The target is a toxin from the bacterial family Microbacteriaceae, and the chain used here may be just one domain of it.

Target sequence: MRTRWTDSADKHGIDHADTLHAIAHRRAFIAAYDPARVEGKPPADLFVGPTVDGTQMLEVLVHRYIPDAVEIFHVMELRSSTIERARKIIEQRRKEQE

The binder is an antibody Fv, and it starts as: VH: QVQLQQSGAELVRPGTSVKMSCKAAGYNFNKYSTGWIKQRPGHGLEWIGDIFQGLGYTNYNEKFKVKATLTADTSSVTAYMQLSSLTSEDSAIYYCTRESSKGFDYWGQGTLVTVSA VL: DIVMTQSPSSLAMSVGQKVTLSCKSSQSLFFYHTKINFLAWYQQKPGQSPKMLVYFASNRESGVPDRFIGSGSGTDFTLTISSVQAEDLADYFCQQDFGDPSTFGAGTKLELK

Predicted complex (target, then binder):
């Protein structure tokens, strides 16, 4: 897997190692969390997972490109707004599978 | 202090369902996952699944995906597991755990389930 | 699934002796990006819930005596009790959190002579 980091991924000062740990040991994953708004980019996927020492829960937004590239463009401590939006998406998808 | 208090022992008949609880205290419930572990003599410890209760997001061991249903109620600070279509193979002690980046750092006292005709 | 193999299945020791418990995984538990091995050790005393002793292969959990020493990397891990005490009578389990699902070894029962 090839990983790219945009300038926006570094905006909140989260170490790349903590970001990769959060992805690998995620507590939640929401594919297509944000729809594709820019031609040529896939939908944004959300990972929610802890830092290495477990002191922070992170939200991580990525674009996944076939076959094996990942562009990480947003990483910060998990916000209440992200929790609320993610919860709604999870619940709506659960209902659609009934 | 971190505490996980599980509901009491269950004696149930085959083919029924049981729902057990795990009440948490002493930590931010919504920032951790609650894991569930099965223990039987001769079968060791088996991870059933977990729930990240802040999001209601569940992950299941495929072996248990049909058997177990994990839920949580953030207002009562309680995680739940329901076991369906019970058989003698489901007789075990079931633990809830707090999952952290380290692993399963705190454990409830266990709920004994006995499935008997 | 990642298979965790513990040895021996049981052993009996005298107080003060050194014991070494083995745990081997069917796949490497080493995460290249963080240099962490996702292996933990748990102690379960009779009639009690498991308790974490060691995380990330070698980090002792808070409140765990210094005699408990985790080591190893990749596929081969050990838990050493440098001087066994009477209260160390328990089952010991290793657990991996590298793969999905998380899995445990079958355990090692430690008995005191």
């Amino acid at each position: 897997m090839r990983t790219r980091w945009t300038d926006s991924a570094d905006k909140h000062g989260i170490d790349h190692a903590d970001t990769l740990h959060a992805i690998a040991h995620r507590r939640a994953f929401i594919a297509a969390y944000d729809p594709a708004r820019v031609e040529g980019k896939p939908p944004a996927d959300l990972f929610v997972g802890p830092t290495v020492d477990g002191t922070q829960m992170l939200e991580v937004l990525v674009h996944r490109y076939i076959p094996d590239a990942v562009e990480i463009f947003h990483v910060m401590e998990l916000r209440s707004s992200t929790i609320e939006r993610a919860r709604k998406i999870i619940e709506q998808r659960r209902k659609e599978q009934e | 202090q971190v505490q996980l208090q599980q509901s009491g022992a269950e004696l149930v008949r085959p083919g029924t369902s049981v729902k057990m609880s795990c009440k948490a205290a002493g930590y931010n419930f919504n920032k951790y996952s609650t894991g569930w572990i099965k223990q039987r003599p001769g079968h060791g410890l088996e991870w059933i699944g977990d729930i990240f209760q802040g999001l209601g997001y569940t992950n299941y061991n495929e072996k248990f995906k049909v058997k177990a249903t994990l839920t949580a109620d953030t207002s009562s600070v309680t995680a739940y597991m329901q076991l369906s279509s019970l058989t003698s193979e489901d007789s075990a002690i079931y633990y809830c755990t707090r999952e952290s980046s380290k692993g399963f750092d705190y454990w409830g006292q266990g709920t004994l389930v006995t499935v008997s005709a | 699934d990642i298979v965790m193999t513990q040895s021996p299945s049981s052993l009996a020791m005298s107080v003060g002796q050194k014991v070494t418990l083995s745990c081997k995984s069917s796949q490497s538990l080493f995460f290249y990006h963080t240099k962490i091995n996702f292996l933990a050790w748990y102690q379960q005393k009779p009639g009690q819930s498991p308790k974490m002793l060691v995380y990330f292969a070698s980090n002792r959990e808070s409140g765990v005596p210094d005699r408990f020493i985790g080591s190893g990397s990749g596929t081969d891990f050990t838990l050493t009790i440098s001087s066994v005490q009477a209260e160390d009578l328990a089952d010991y389990f290793c657990q991996q959190d590298f793969g999905d699902p998380s899995t445990f070894g079958a355990g090692t029962k430690l008995e005191l002579k």

The site spans two helical patches, one around Leu20, His21 and Ala24 and the other around Ile83, Ala86, Arg87 and Ile90. It also takes in strand residues such as Arg27, Phe29, Val48 and Met57, and a loop carrying Val52. Numbering runs sequentially along each chain, without an antibody numbering scheme. Binder residues are marked VH or VL, and all others are the target's.

Each candidate adds one mutation to the current lead, initially the starting Fv. All structures and effects come from a structure prediction model, so real binding may differ.

## Candidate 1: VL F31D

Introduced into this binder, VL F31D is predicted to impair binding. VL Phe31, in CDR-L1, rests against Ala24 on the target's helix, whereas the aspartate variant cannot be placed with confidence. A short, charged side chain is likely a poor substitute for a ring covering a methyl group.

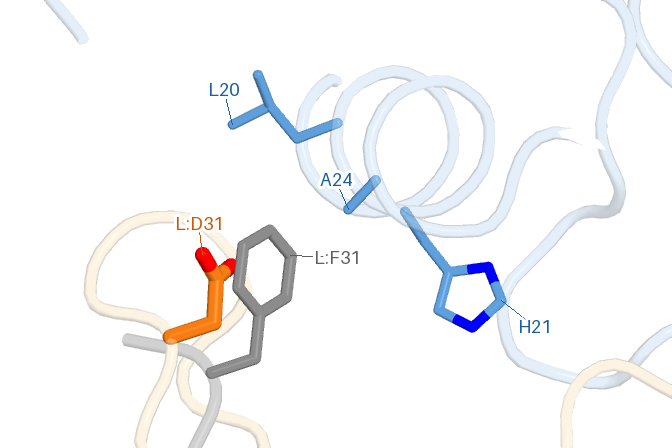
VL F31D beside Leu20, His21 and Ala24, with the old side chain in gray, the new one in orange and target residues in blue. Here and below, any dashes link polar atoms that lie close in one sampled model; the text follows the consensus of the predictions, so the two can differ.

## Candidate 2: VL D97N

The VL D97N variant is expected to bind about as strongly as the current lead. VL Asp97, in CDR-L3, makes a backbone hydrogen bond to His25, and asparagine keeps it, which suggests the charge is dispensable. Elsewhere, VH Ser101 loses its packing against Pro50. The mutation is not kept.

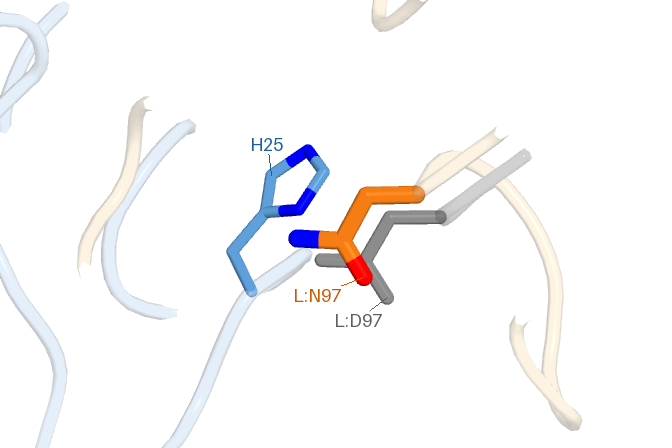
VL D97N next to the target's His25.

## Candidate 3: VL F31V

Relative to the current lead, VL F31V weakens the modelled association. The phenylalanine's contact with Ala24 gives way to an uncertain pose. Valine is nonpolar but much smaller, so hydrophobicity alone does not seem to be enough here.

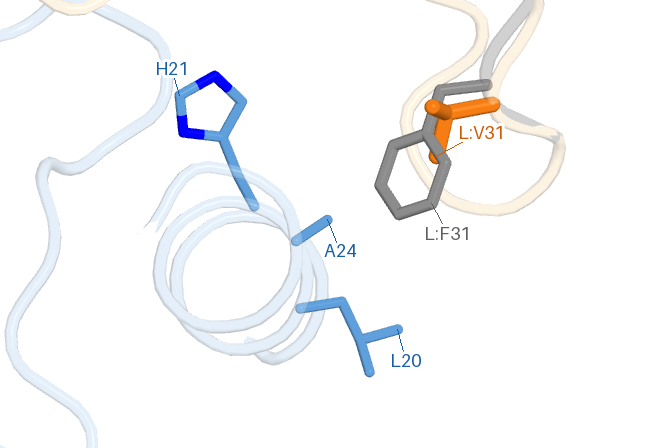
VL F31V with Leu20, His21 and Ala24.

## Candidate 4: VL I36D

The computed verdict on VL I36D is sharply reduced binding. VL Ile36, in CDR-L1, lies against Val52 in the target's loop, and with aspartate no reliable complex emerges. Burying a carboxylate against valine would strip away its water while offering no polar partner in return.

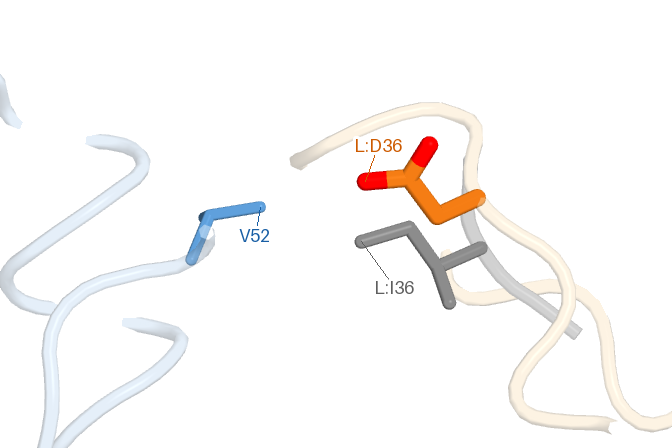
VL I36D facing the target's Val52.

## Candidate 5: VH F52E

In predicted binding to the target, VH F52E makes the binder far inferior to the current lead. VH Phe52, in CDR-H2, nestles against Arg27, Val48 and Met57, while the glutamate variant has no dependable pose. Glutamate could in principle pair with Arg27, but that apparently cannot replace a ring's cover of this largely nonpolar surface.

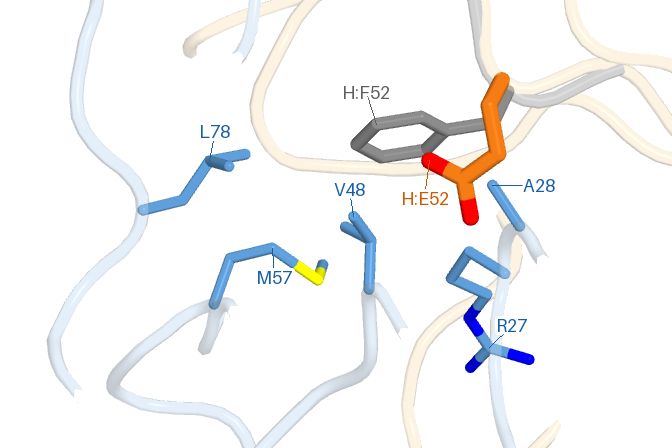
VH F52E, laid onto the earlier design's pose, with Arg27, Val48, Met57 and Leu78.

## Candidate 6: VH F52R

With VH F52R, the predicted affinity falls steeply. The ring that meets Arg27, Val48 and Met57 is gone again, and the docking is again uncertain. Arginine may be repelled by Arg27, but since both charges fare badly, losing the hydrophobic ring is the simpler explanation.

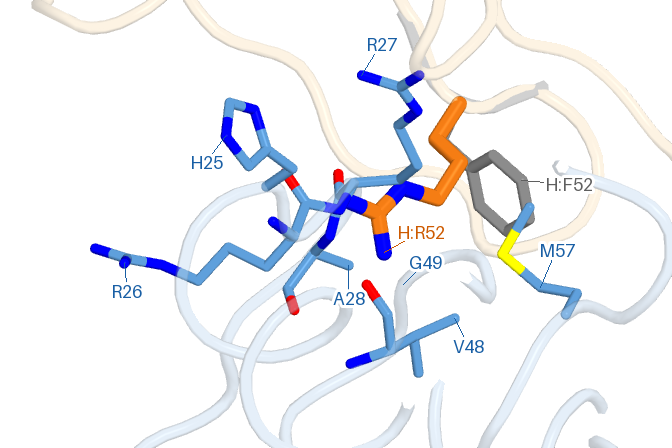
VH F52R, laid onto the earlier design's pose, with Arg27, Val48 and Met57.

## Candidate 7: VL Y32P

Once in the binder, VL Y32P is expected to impair binding. VL Tyr32 has no consistent contact with the target, so contacts do not explain why the proline variant lacks a trustworthy pose. Proline restricts the backbone and may distort CDR-L1, shifting the neighbors that do touch the toxin.

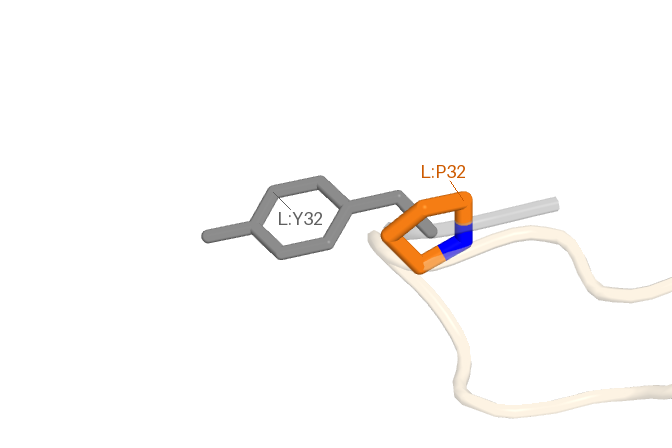
VL Y32P, with no target residue close enough to be drawn.

## Candidate 8: VL F31T

The VL F31T variant is predicted to bind less strongly. Where phenylalanine sits against Ala24, threonine leaves the binder's placement unresolved. Like aspartate and valine, it may simply offer too little nonpolar surface to cover the helix.

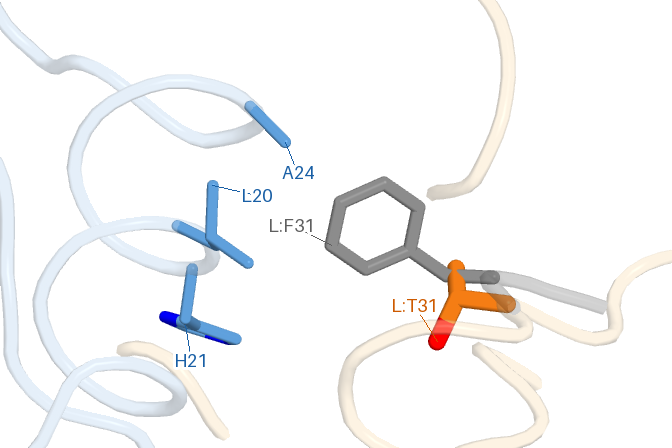
VL F31T near Leu20, His21 and Ala24.

## Candidate 9: VL F56M

Compared with the current lead, VL F56M leaves the predicted association essentially unaltered. VL Phe56, in CDR-L2, leans on Val52, which methionine only grazes. Meanwhile a salt bridge appears between VH Glu99 and Arg27. Either it offsets the looser packing or the ring contributes little, and the lead stays as it is.

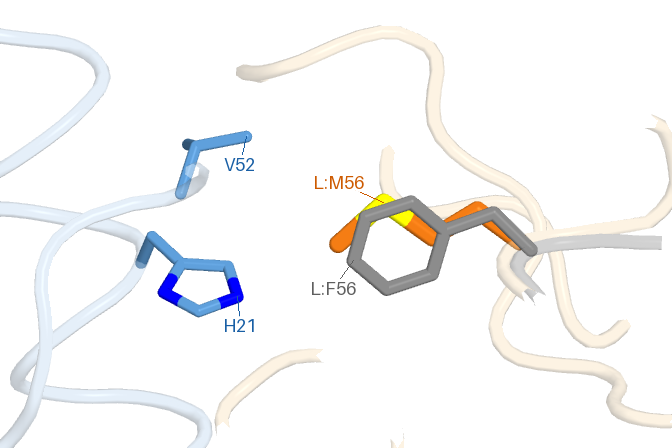
VL F56M with His21 and Val52.

## Candidate 10: VL F31M

For VL F31M, the model's verdict is reduced binding. Methionine preserves the contact with Ala24, although the salt bridge from VH Lys31 to Glu77 disappears. With this flexible chain falling short, just as the smaller residues do, the position seems to prefer a broad, rigid ring.

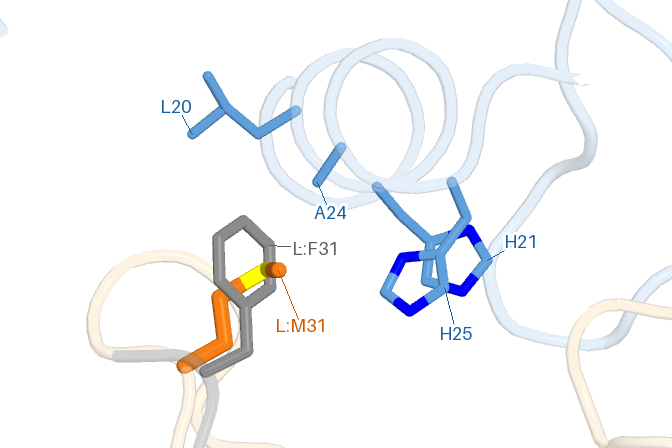
VL F31M beside Leu20, His21, Ala24 and His25.

## Candidate 11: VL D97S

VL D97S is expected to make the binder superior to the current lead at binding the toxin. The contacts do not show why: aspartate's backbone hydrogen bond to His25 fades to a glancing touch, and VH Lys31 loses its salt bridge to Glu77. Since removing the charge with asparagine makes little difference, serine's smaller size may be what helps. This candidate becomes the current lead.

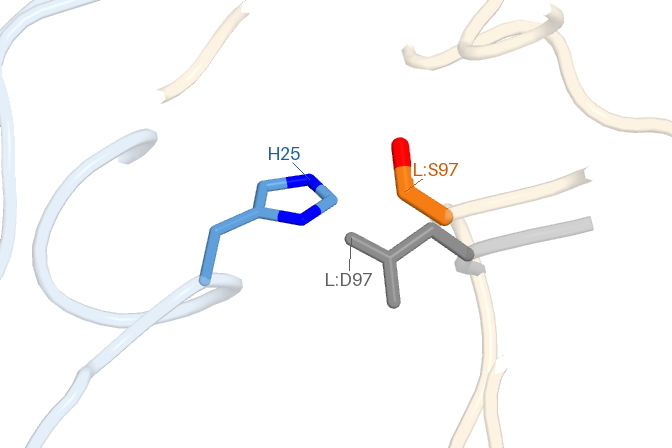
VL D97S alongside the target's His25.

## Candidate 12: VH L55E

When the binder takes on VH L55E, its computed affinity drops sharply. In the current lead, VH Leu55 of CDR-H2 lies along Ile83, Ala86 and Ile90, a greasy face of the target's helix. The glutamate variant finds no convincing pose, plausibly because that face suits a charge poorly, even with Arg87 nearby.

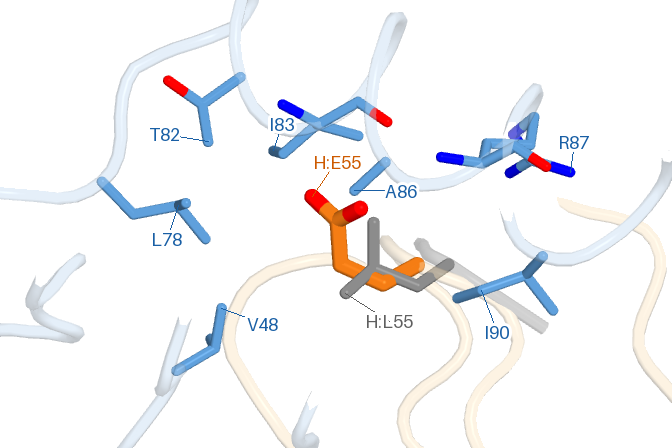
VH L55E, laid onto the earlier design's pose, with Ile83, Ala86, Arg87 and Ile90.

## Candidate 13: VH E99Q

In this binder, VH E99Q is predicted to impair binding. VH Glu99, in CDR-H3, forms a salt bridge with Arg27 in the current lead, while glutamine hardly reaches that residue. The two side chains are nearly the same shape, which points to the negative charge as the useful feature.

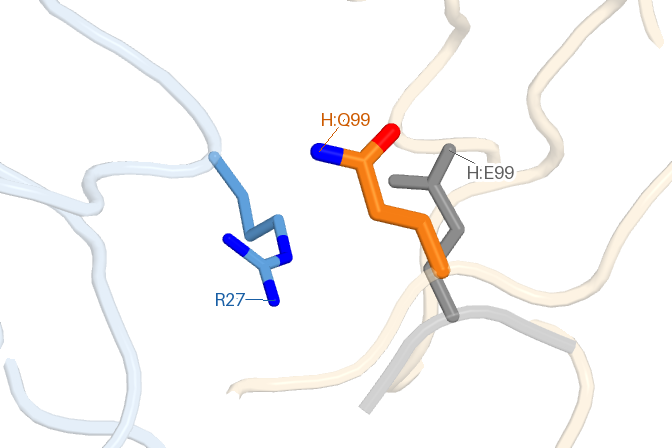
VH E99Q opposite the target's Arg27.

## Candidate 14: VL F38Y

The VL F38Y variant is predicted to bind more strongly. VL Phe38, in CDR-L1, sits against His21 and His25. Tyrosine retains that packing and adds a hydrogen bond to His21, the likely source of the gain, as histidine can both stack with a ring and pair with a hydroxyl. The mutation joins VL D97S in the current lead.

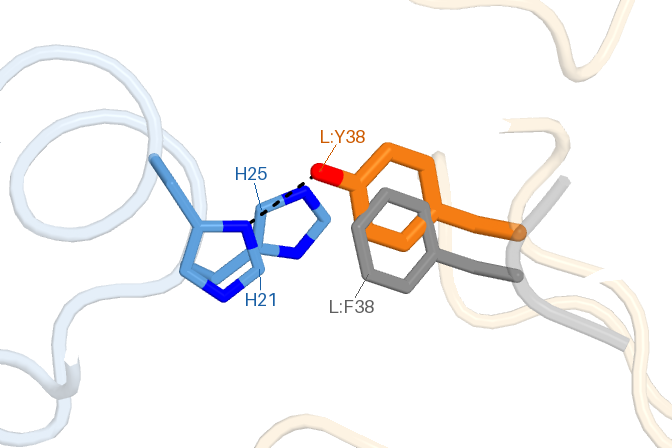
VL F38Y with His21 and His25.

## Candidate 15: VL H33F

Against the current lead, VL H33F makes no real difference to the modelled association. VL His33, in CDR-L1, touches Leu20, and phenylalanine does the same. Either ring appears adequate, with no reward for extra hydrophobicity, so histidine stays.

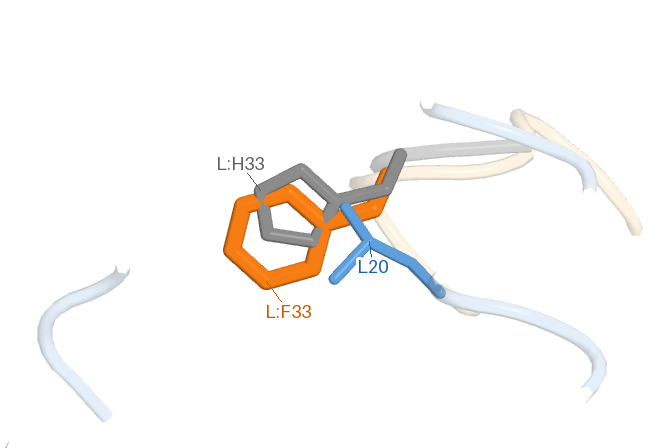
VL H33F next to the target's Leu20.

## Candidate 16: VH G54A

The predicted verdict on VH G54A is improved binding. VH Gly54, in CDR-H2, makes a backbone hydrogen bond to Arg87, and alanine retains it. The salt bridge between VH Glu99 and Arg27, which comes and goes among these models, also returns. Alanine's more restricted backbone may steady the loop, and the mutation is kept.

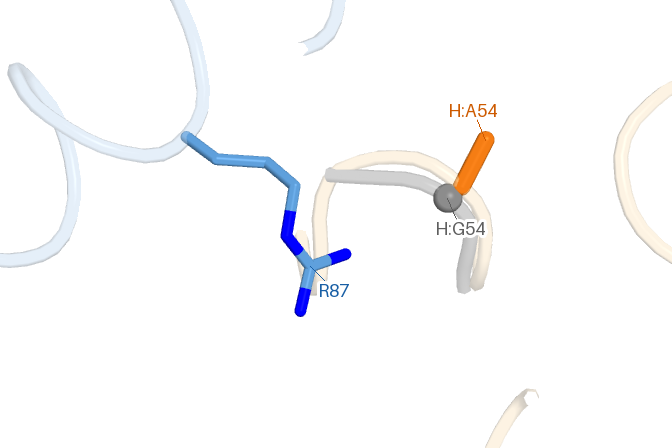
VH G54A near the target's Arg87.

## The resulting design

The best design combines VL D97S/F38Y with VH G54A. It is predicted to bind far better than the starting Fv, with a confidently modelled interface in which VL Ser97 does make the backbone hydrogen bond to His25.

Final sequence: VH: QVQLQQSGAELVRPGTSVKMSCKAAGYNFNKYSTGWIKQRPGHGLEWIGDIFQALGYTNYNEKFKVKATLTADTSSVTAYMQLSSLTSEDSAIYYCTRESSKGFDYWGQGTLVTVSA VL: DIVMTQSPSSLAMSVGQKVTLSCKSSQSLFFYHTKINYLAWYQQKPGQSPKMLVYFASNRESGVPDRFIGSGSGTDFTLTISSVQAEDLADYFCQQSFGDPSTFGAGTKLELK

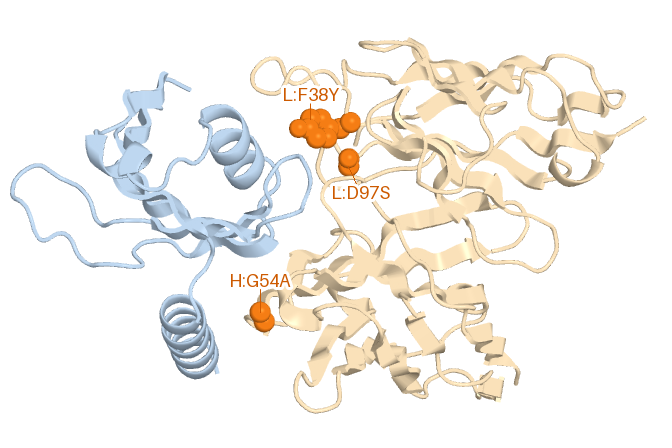
The whole final complex, with the target in pale blue, the binder in pale orange and the side chains that differ from the start as orange spheres.

## What this target wants

The predictions favor hydrophobic anchors: VH Phe52 against Arg27, Val48, Met57 and Leu78; VH Leu55 on the helix bearing Ile83 and Ala86; VL Ile36 on Val52; and VL Phe31 over Leu20 and Ala24. VL Phe56 and VL His33 are more forgiving, accepting methionine and phenylalanine respectively.

Polar groups are favored where they have a partner, as with VH Glu99 opposite Arg27 and VL Tyr38 at His21. Where the hydrogen bond involves backbone, small residues do well: serine at VL 97 and alanine at VH 54. VH Tyr57, VH Ser100 and VH Ser101 also hold the modelled interface, though they remain untested.

The predictions argue against charging any hydrophobic anchor, trading the ring at VL 31 for a smaller or more flexible side chain, neutralizing VH Glu99, or placing proline at VL 32.